# Designing a minibinder for a DUF4276 family protein

The target was a bacterial DUF4276 family protein.

Target sequence: MMTGRMILLTEEESMNLTVRALIPRLCPGAEEFRHWLVISHQGKPDLDRSFPRKIQSWREPGASFIVLRDNDGADCTKLKRALRDRVPETATPVIIRLVCQELESWFLGDLDAVASAYPQASRHASFRTIGNRDPDSLTNASEILTNLTGTAAKRIRAAAIAEQLDPERNRSKSFAVFMRSVRQGLANLQ

Starting binder: MPAFSLSSKQAEEIHEIVERRKRRGLPTSFEAVFEEVMSRPRLQNLTEEEVEFAEAFIRFLLA

Structure prediction before any mutation:
Amino acid sequence: MMTGRMILLTEEESMNLTVRALIPRLCPGAEEFRHWLVISHQGKPDLDRSFPRKIQSWREPGASFIVLRDNDGADCTKLKRALRDRVPETATPVIIRLVCQELESWFLGDLDAVASAYPQASRHASFRTIGNRDPDSLTNASEILTNLTGTAAKRIRAAAIAEQLDPERNRSKSFAVFMRSVRQGLANLQ
Amino acid sequence: MPAFSLSSKQAEEIHEIVERRKRRGLPTSFEAVFEEVMSRPRLQNLTEEEVEFAEAFIRFLLA
């Protein structure tokens, strides 16, 4: 009996590392490369050009796609619609999901995870203030996270924090919407 | 398109080869990737169907 994979197309490596840490916690019965896989790209232009071609070329029965991209300051409704319009005609399900407003918003949506990976962050003067803000509204999430953690090394930082993220407690709505899509996609493959 | 005939470990290795070559700026033509894939012990002695899938998977990853 054949089952298709849920294929996630991500903008870049930090996003890839984050998703790969989260899926096993959300869906522990799902095995990487058997039920799902994540392909990173080399930024927004590469993802935007590549995802229609990848979707067009992959004809595995039962496969599905999630395209994950940050909004880069754009209107999420307009951007999602524009990306949706680029999806080729296919029987394969395709879901577009946006990170609002950048990956670091997801990390700031779980300050316990940030503090677990970088304990010094909890001693920073702004730590509690950031906990009162909607992470999806932050236009400078990357800068804030750099200040809290003391590092701008995005891939190392993403890997460390993602290991601590709780899929069920994030204050970011874009995170919650994405996790719901993953859970639904993997439930259908089982 | 060929059936997904490789094991999870085999598919993971092909994916890792492509990602490493992209990350390091090494050639990512189909021929360069395929040559490295076929040189790996875990990817030797593939059936004709498995080779067909590996080729399709490489082209997908490079699309």

All structures and effects described here were predicted by computation and assessed at the binding interface, not measured.

## The binder's helix 3 and terminal loops

The first variant changed phenylalanine 4 to aspartate and phenylalanine 60 to histidine, and was expected to be a much weaker binder than the starting design. Phe4, in the binder's N-terminal loop, had rested on target Arg5. Phe60, on helix 3, had filled a largely hydrophobic patch formed by target Ile7, Ile39, Lys54, Trp58 and Phe65. No reliable complex was predicted, plausibly because polar side chains replaced nonpolar packing.

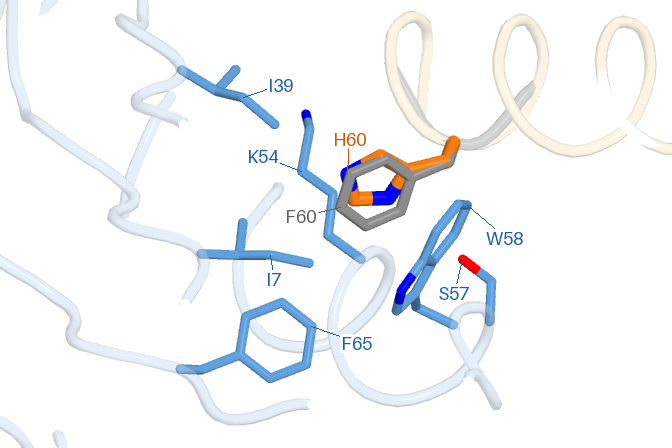
Phenylalanine 60 to histidine, overlaid on the earlier pose near target Ile7, Trp58 and Phe65, with the old side chain gray, the new one orange and target residues blue. Dashes in these pictures mark polar contacts in a single prediction; only those that persist from model to model count as bonds in the text.

Changing phenylalanine 4 to methionine and leucine 61 to valine gave a weaker predicted binder. Met4 kept target Arg5 and added Phe33, but binder Met1 lost target Arg59. Val61 made a backbone hydrogen bond to target Lys54 but lacked leucine's packing against Ile39, perhaps being too short.

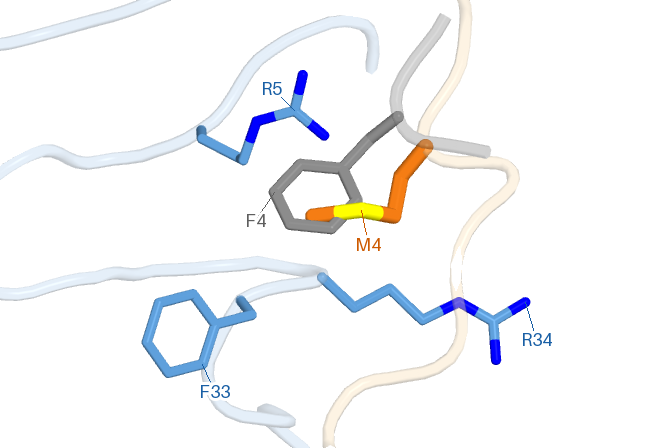
Phenylalanine 4 to methionine near target Arg5 and Phe33, with the old binder overlaid on the new pose.

With phenylalanine 60 to leucine and alanine 63 to glutamate, the expectation was a weaker binder. Leu60 still touched target Ile39, Lys54 and Trp58, but not Ile7 or Phe65. At the C-terminus, Glu63 kept alanine's backbone hydrogen bond to target Ser50 and lost its contacts with Arg53 and Lys54, despite their complementary charge. Binder Phe57 also came away from target Trp58.

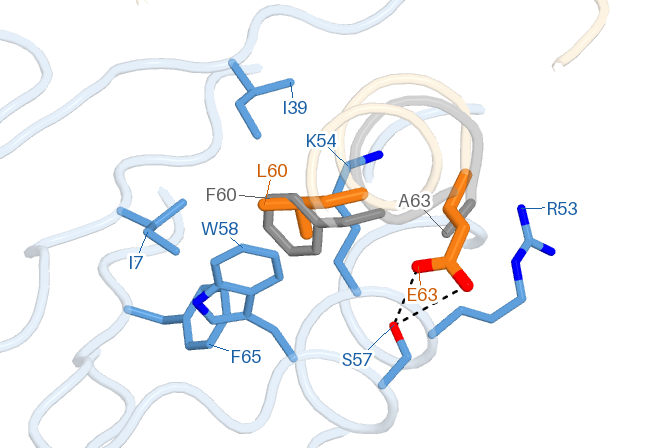
Phenylalanine 60 to leucine and alanine 63 to glutamate near target Ile39, Arg53, Lys54 and Trp58.

Glutamate 12 to lysine, paired with phenylalanine 57 to glutamine, was expected to make a far weaker binder. Glu12 on helix 1 had lain against target Phe33, and Phe57 on helix 3 against target Leu37 and Trp58. The variant found no dependable placement. Glutamine probably suited those nonpolar neighbours poorly, although the charge reversal may have contributed.

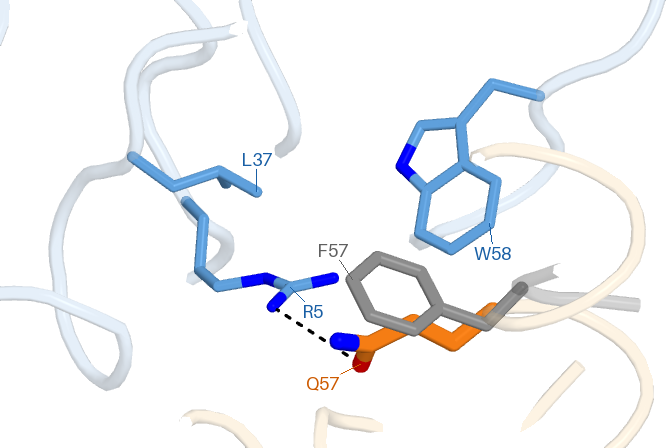
Phenylalanine 57 to glutamine near target Leu37 and Trp58.

A much weaker binder was predicted for phenylalanine 57 to leucine with phenylalanine 60 to methionine. Both rings had packed against target Trp58, and without them the binding arrangement was uncertain. Since both replacements were hydrophobic, the size and flat shape of the rings probably mattered too.

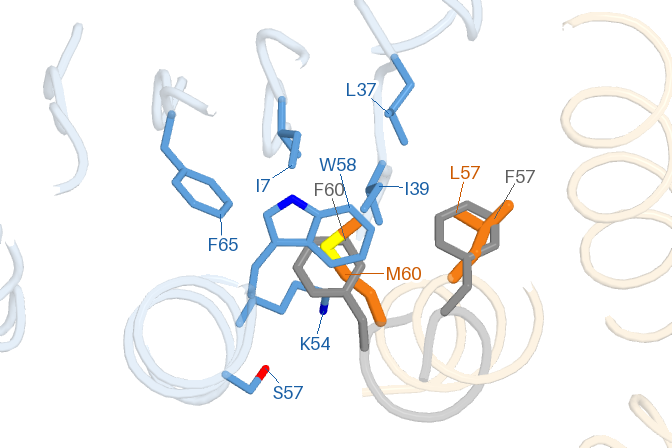
Phenylalanine 57 to leucine and phenylalanine 60 to methionine near target Leu37, Ile39 and Trp58.

## Helix 1 and the rim of the hydrophobic patch

The variant with lysine 22 to arginine and alanine 56 to glycine was expected to be a weaker binder. Lys22, on helix 1, had only grazed target Ser40 and Gln42. Arg22 packed against Gln42 but sat near target Lys54, a possible repulsion. Gly56 lost alanine's faint contact with target Trp58 and may have loosened helix 3, while binder Ala63 lost target Arg53.

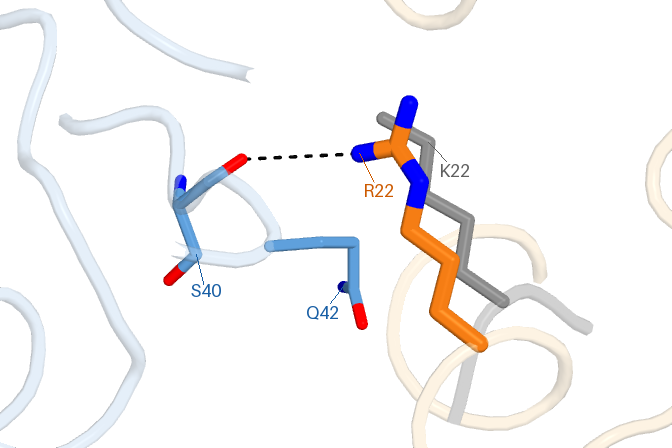
Lysine 22 to arginine near target Ser40 and Gln42.

Glutamate 12 to arginine and glutamate 49 to alanine left predicted binding about the same. Arg12 kept the packing against target Phe33 and formed a salt bridge with Glu32, possibly offset by the nearby positive charge of target Arg20. Binder Ser8 gained a hydrogen bond to the Glu32 backbone, and binder His15 reached target Ile39. Position 49 made no lasting contact in either form.

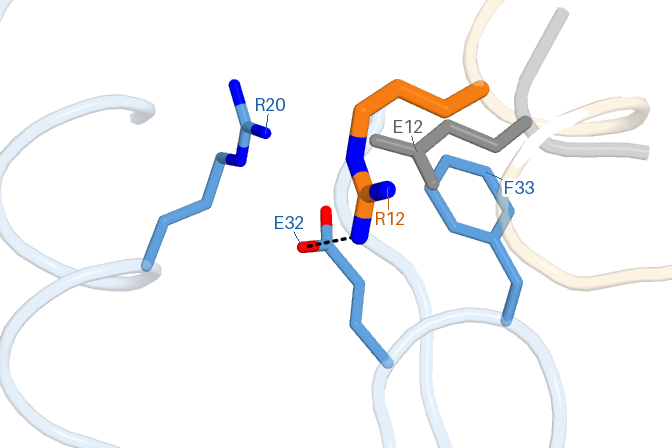
Glutamate 12 to arginine near target Arg20, Glu32 and Phe33.

Methionine 1 to arginine with lysine 22 to serine was expected to give neither a stronger nor a weaker binder. Met1 had covered target Trp58 and Arg59, whereas Arg1 merely brushed Pro61. Ser22 stayed marginal at target Gln42, and binder Ser8 gained packing on target Phe33. The N-terminal residue therefore seemed dispensable.

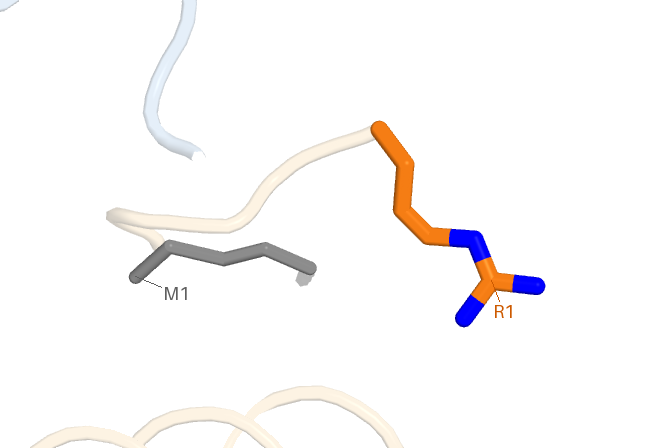
Methionine 1 to arginine, with the old binder overlaid on the new pose and no target residue near enough to draw.

Changing phenylalanine 4 to lysine and alanine 56 to arginine produced a weaker predicted binder. The binder settled differently: position 4 left target Arg5 and just reached Glu13, while position 56 moved from the edge of target Trp58 to Phe33. The new positive charges may have been unwelcome on a surface already carrying Arg5 and Arg59.

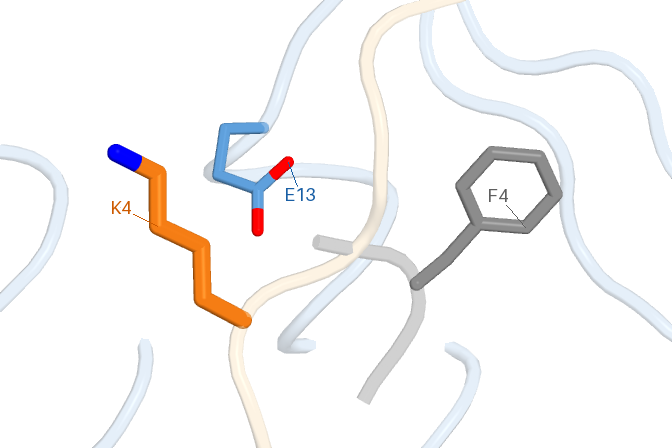
Phenylalanine 4 to lysine near target Glu13, with the old binder overlaid on the new pose.

Glutamate 12 to tryptophan plus phenylalanine 60 to valine was expected to yield a weaker binder. Trp12 extended its packing from target Phe33 to Asn16 and Arg20, but Val60 retained only Trp58. Among other shifts, binder Phe53 lost target Trp58, binder Ala63 lost its bond to target Ser50, and binder Glu16 approached the like-charged target Glu13. Gains on helix 1 apparently could not pay for an underfilled patch.

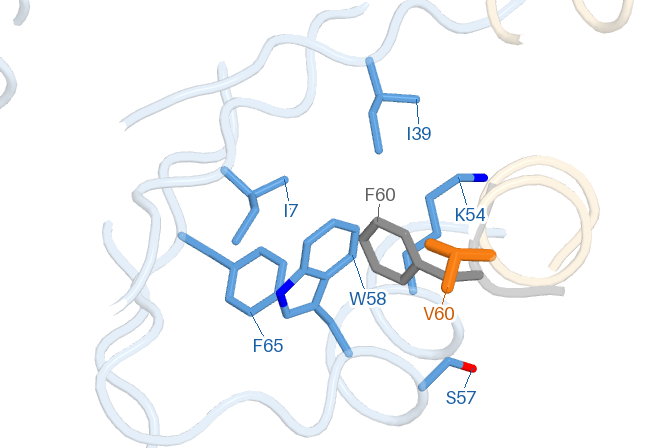
Phenylalanine 60 to valine near target Ile7, Ile39, Trp58 and Phe65.

Leucine 6 to arginine with lysine 22 to phenylalanine was expected to make a stronger binder, and became the running best. Position 6, in the N-terminal loop, had no persistent target contact before or after. Phe22 packed against target Gln42, as arginine had, but without bringing a charge near Lys54. Binder Phe4 also moved from target Arg5 to Trp58 and Glu60, while Met1 left Trp58. Either edit could have supplied the gain.

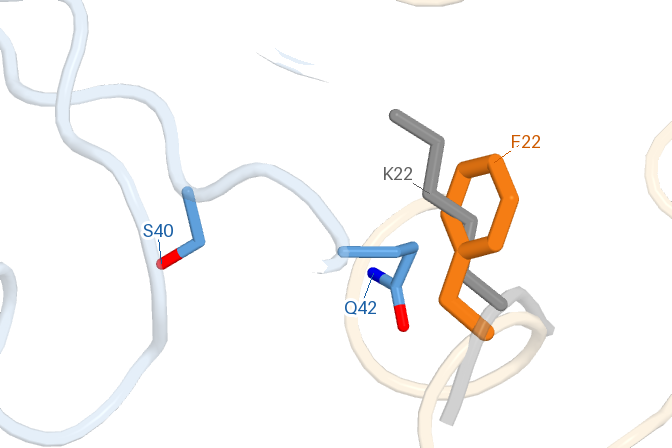
Lysine 22 to phenylalanine near target Ser40 and Gln42.

## The faces of helices 1 and 3

On this new background, serine 7 to glutamine and glutamate 19 to threonine barely changed predicted binding. Binder Ser7 had hydrogen-bonded to target Arg5, and binder Glu19 had sat near the like-charged target Glu13. Neither replacement held a contact, so a lost bond and a relieved repulsion may have cancelled.

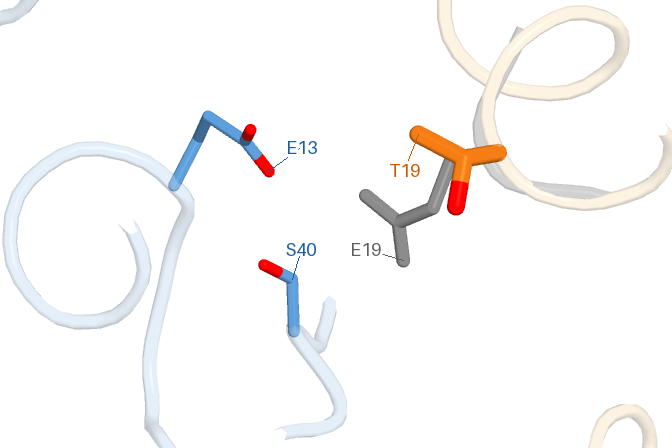
Glutamate 19 to threonine near target Glu13 and Ser40.

A far weaker binder was expected from phenylalanine 53 to leucine with phenylalanine 60 to isoleucine. Both helix 3 rings had leaned on target Trp58, and no credible complex emerged without them. Again, smaller aliphatic side chains seemed unable to replace an aromatic pair.

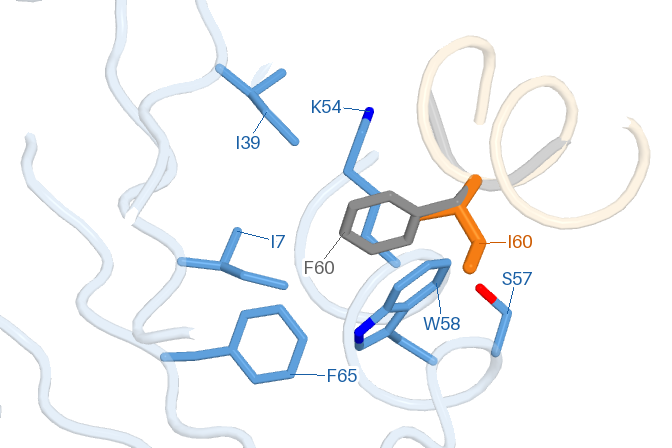
Phenylalanine 60 to isoleucine, overlaid on the earlier pose near target Ile39, Trp58 and Phe65.

Alanine 11 to leucine with phenylalanine 60 to leucine was expected to bind about as well as the running best, which was retained. Leu60 again missed target Ile7 and Phe65. On helix 1, however, Leu11 packed against target Arg5 and Phe33, where alanine had only skimmed Phe33, and binder Met1 reached target Glu60. The added packing may have compensated for the smaller residue 60.

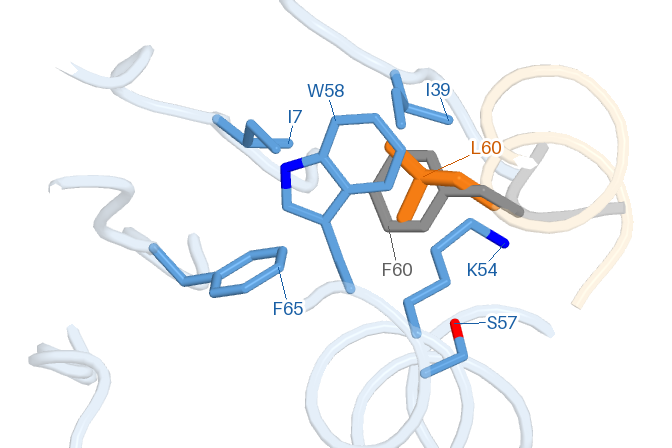
Phenylalanine 60 to leucine near target Ile39, Lys54 and Trp58.

Serine 8 to proline together with glutamate 12 to arginine gave a stronger predicted binder and the new running best. Pro8 packed against target Phe33 and Arg34 as serine had, and may have steadied the start of helix 1, where proline fits well. Arg12 stayed on Phe33 and again bridged to target Glu32, with Arg20 close by. Binder Arg23 gained a salt bridge with target Glu13, and binder Glu19 moved away from that like charge. Arg12 had brought no net gain in its earlier pairing, so proline or the changed background probably mattered.

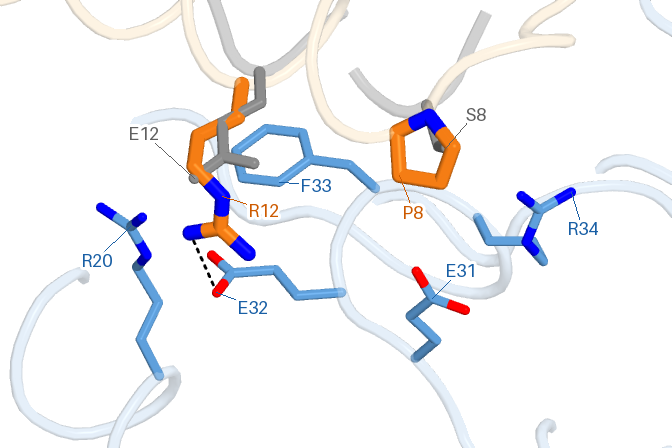
Serine 8 to proline and glutamate 12 to arginine near target Glu32, Phe33 and Arg34.

Glutamate 19 to alanine with phenylalanine 60 to glutamate was expected to be a much weaker binder, and its position on the target was unresolved. The edits removed Glu19's salt bridge with target Arg20 and put a carboxylate at the hydrophobic patch, where burying a charge was probably costly.

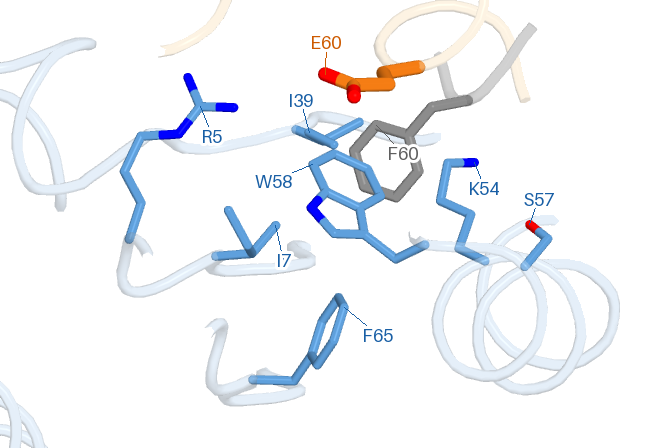
Phenylalanine 60 to glutamate near target Ile7, Ile39, Trp58 and Phe65.

## The whole interface

The best design carried leucine 6 to arginine, serine 8 to proline, glutamate 12 to arginine and lysine 22 to phenylalanine. It was expected to be a much stronger binder than the start, with a confidently predicted interface.

Final binder: MPAFSRSPKQAREIHEIVERRFRRGLPTSFEAVFEEVMSRPRLQNLTEEEVEFAEAFIRFLLA

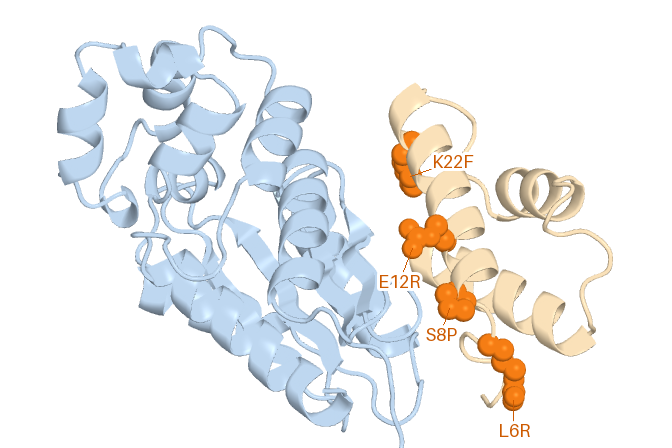
The final complex, with the target pale blue, the binder pale orange and the changed side chains as orange spheres.

The predictions favored an aromatic core on helix 3: Phe60 against target Ile7, Ile39, Lys54, Trp58 and Phe65, and Phe57 against Leu37 and Trp58. Binder Leu61 added packing on target Ile39, Ala63 contacted Ser50, Arg53 and Lys54, and Phe4 covered the stretch from Trp58 to Pro61.

Along helix 1, they favored Pro8, Ala11, Arg12 and His15 around target Phe33, with His15 hydrogen-bonded to the target's Val38 backbone and an uncharged ring at position 22 against target Gln42. Complementary charges lined the edge, pairing binder Arg12, Glu19 and Arg23 with target Glu32, Arg20 and Glu13, respectively.

Although edits always came in pairs, the predictions argued against polar or charged residues at binder positions 4, 57 and 60, and against removing helix 3 rings together. A smaller residue at 60 was tolerated only as leucine, alongside added packing elsewhere.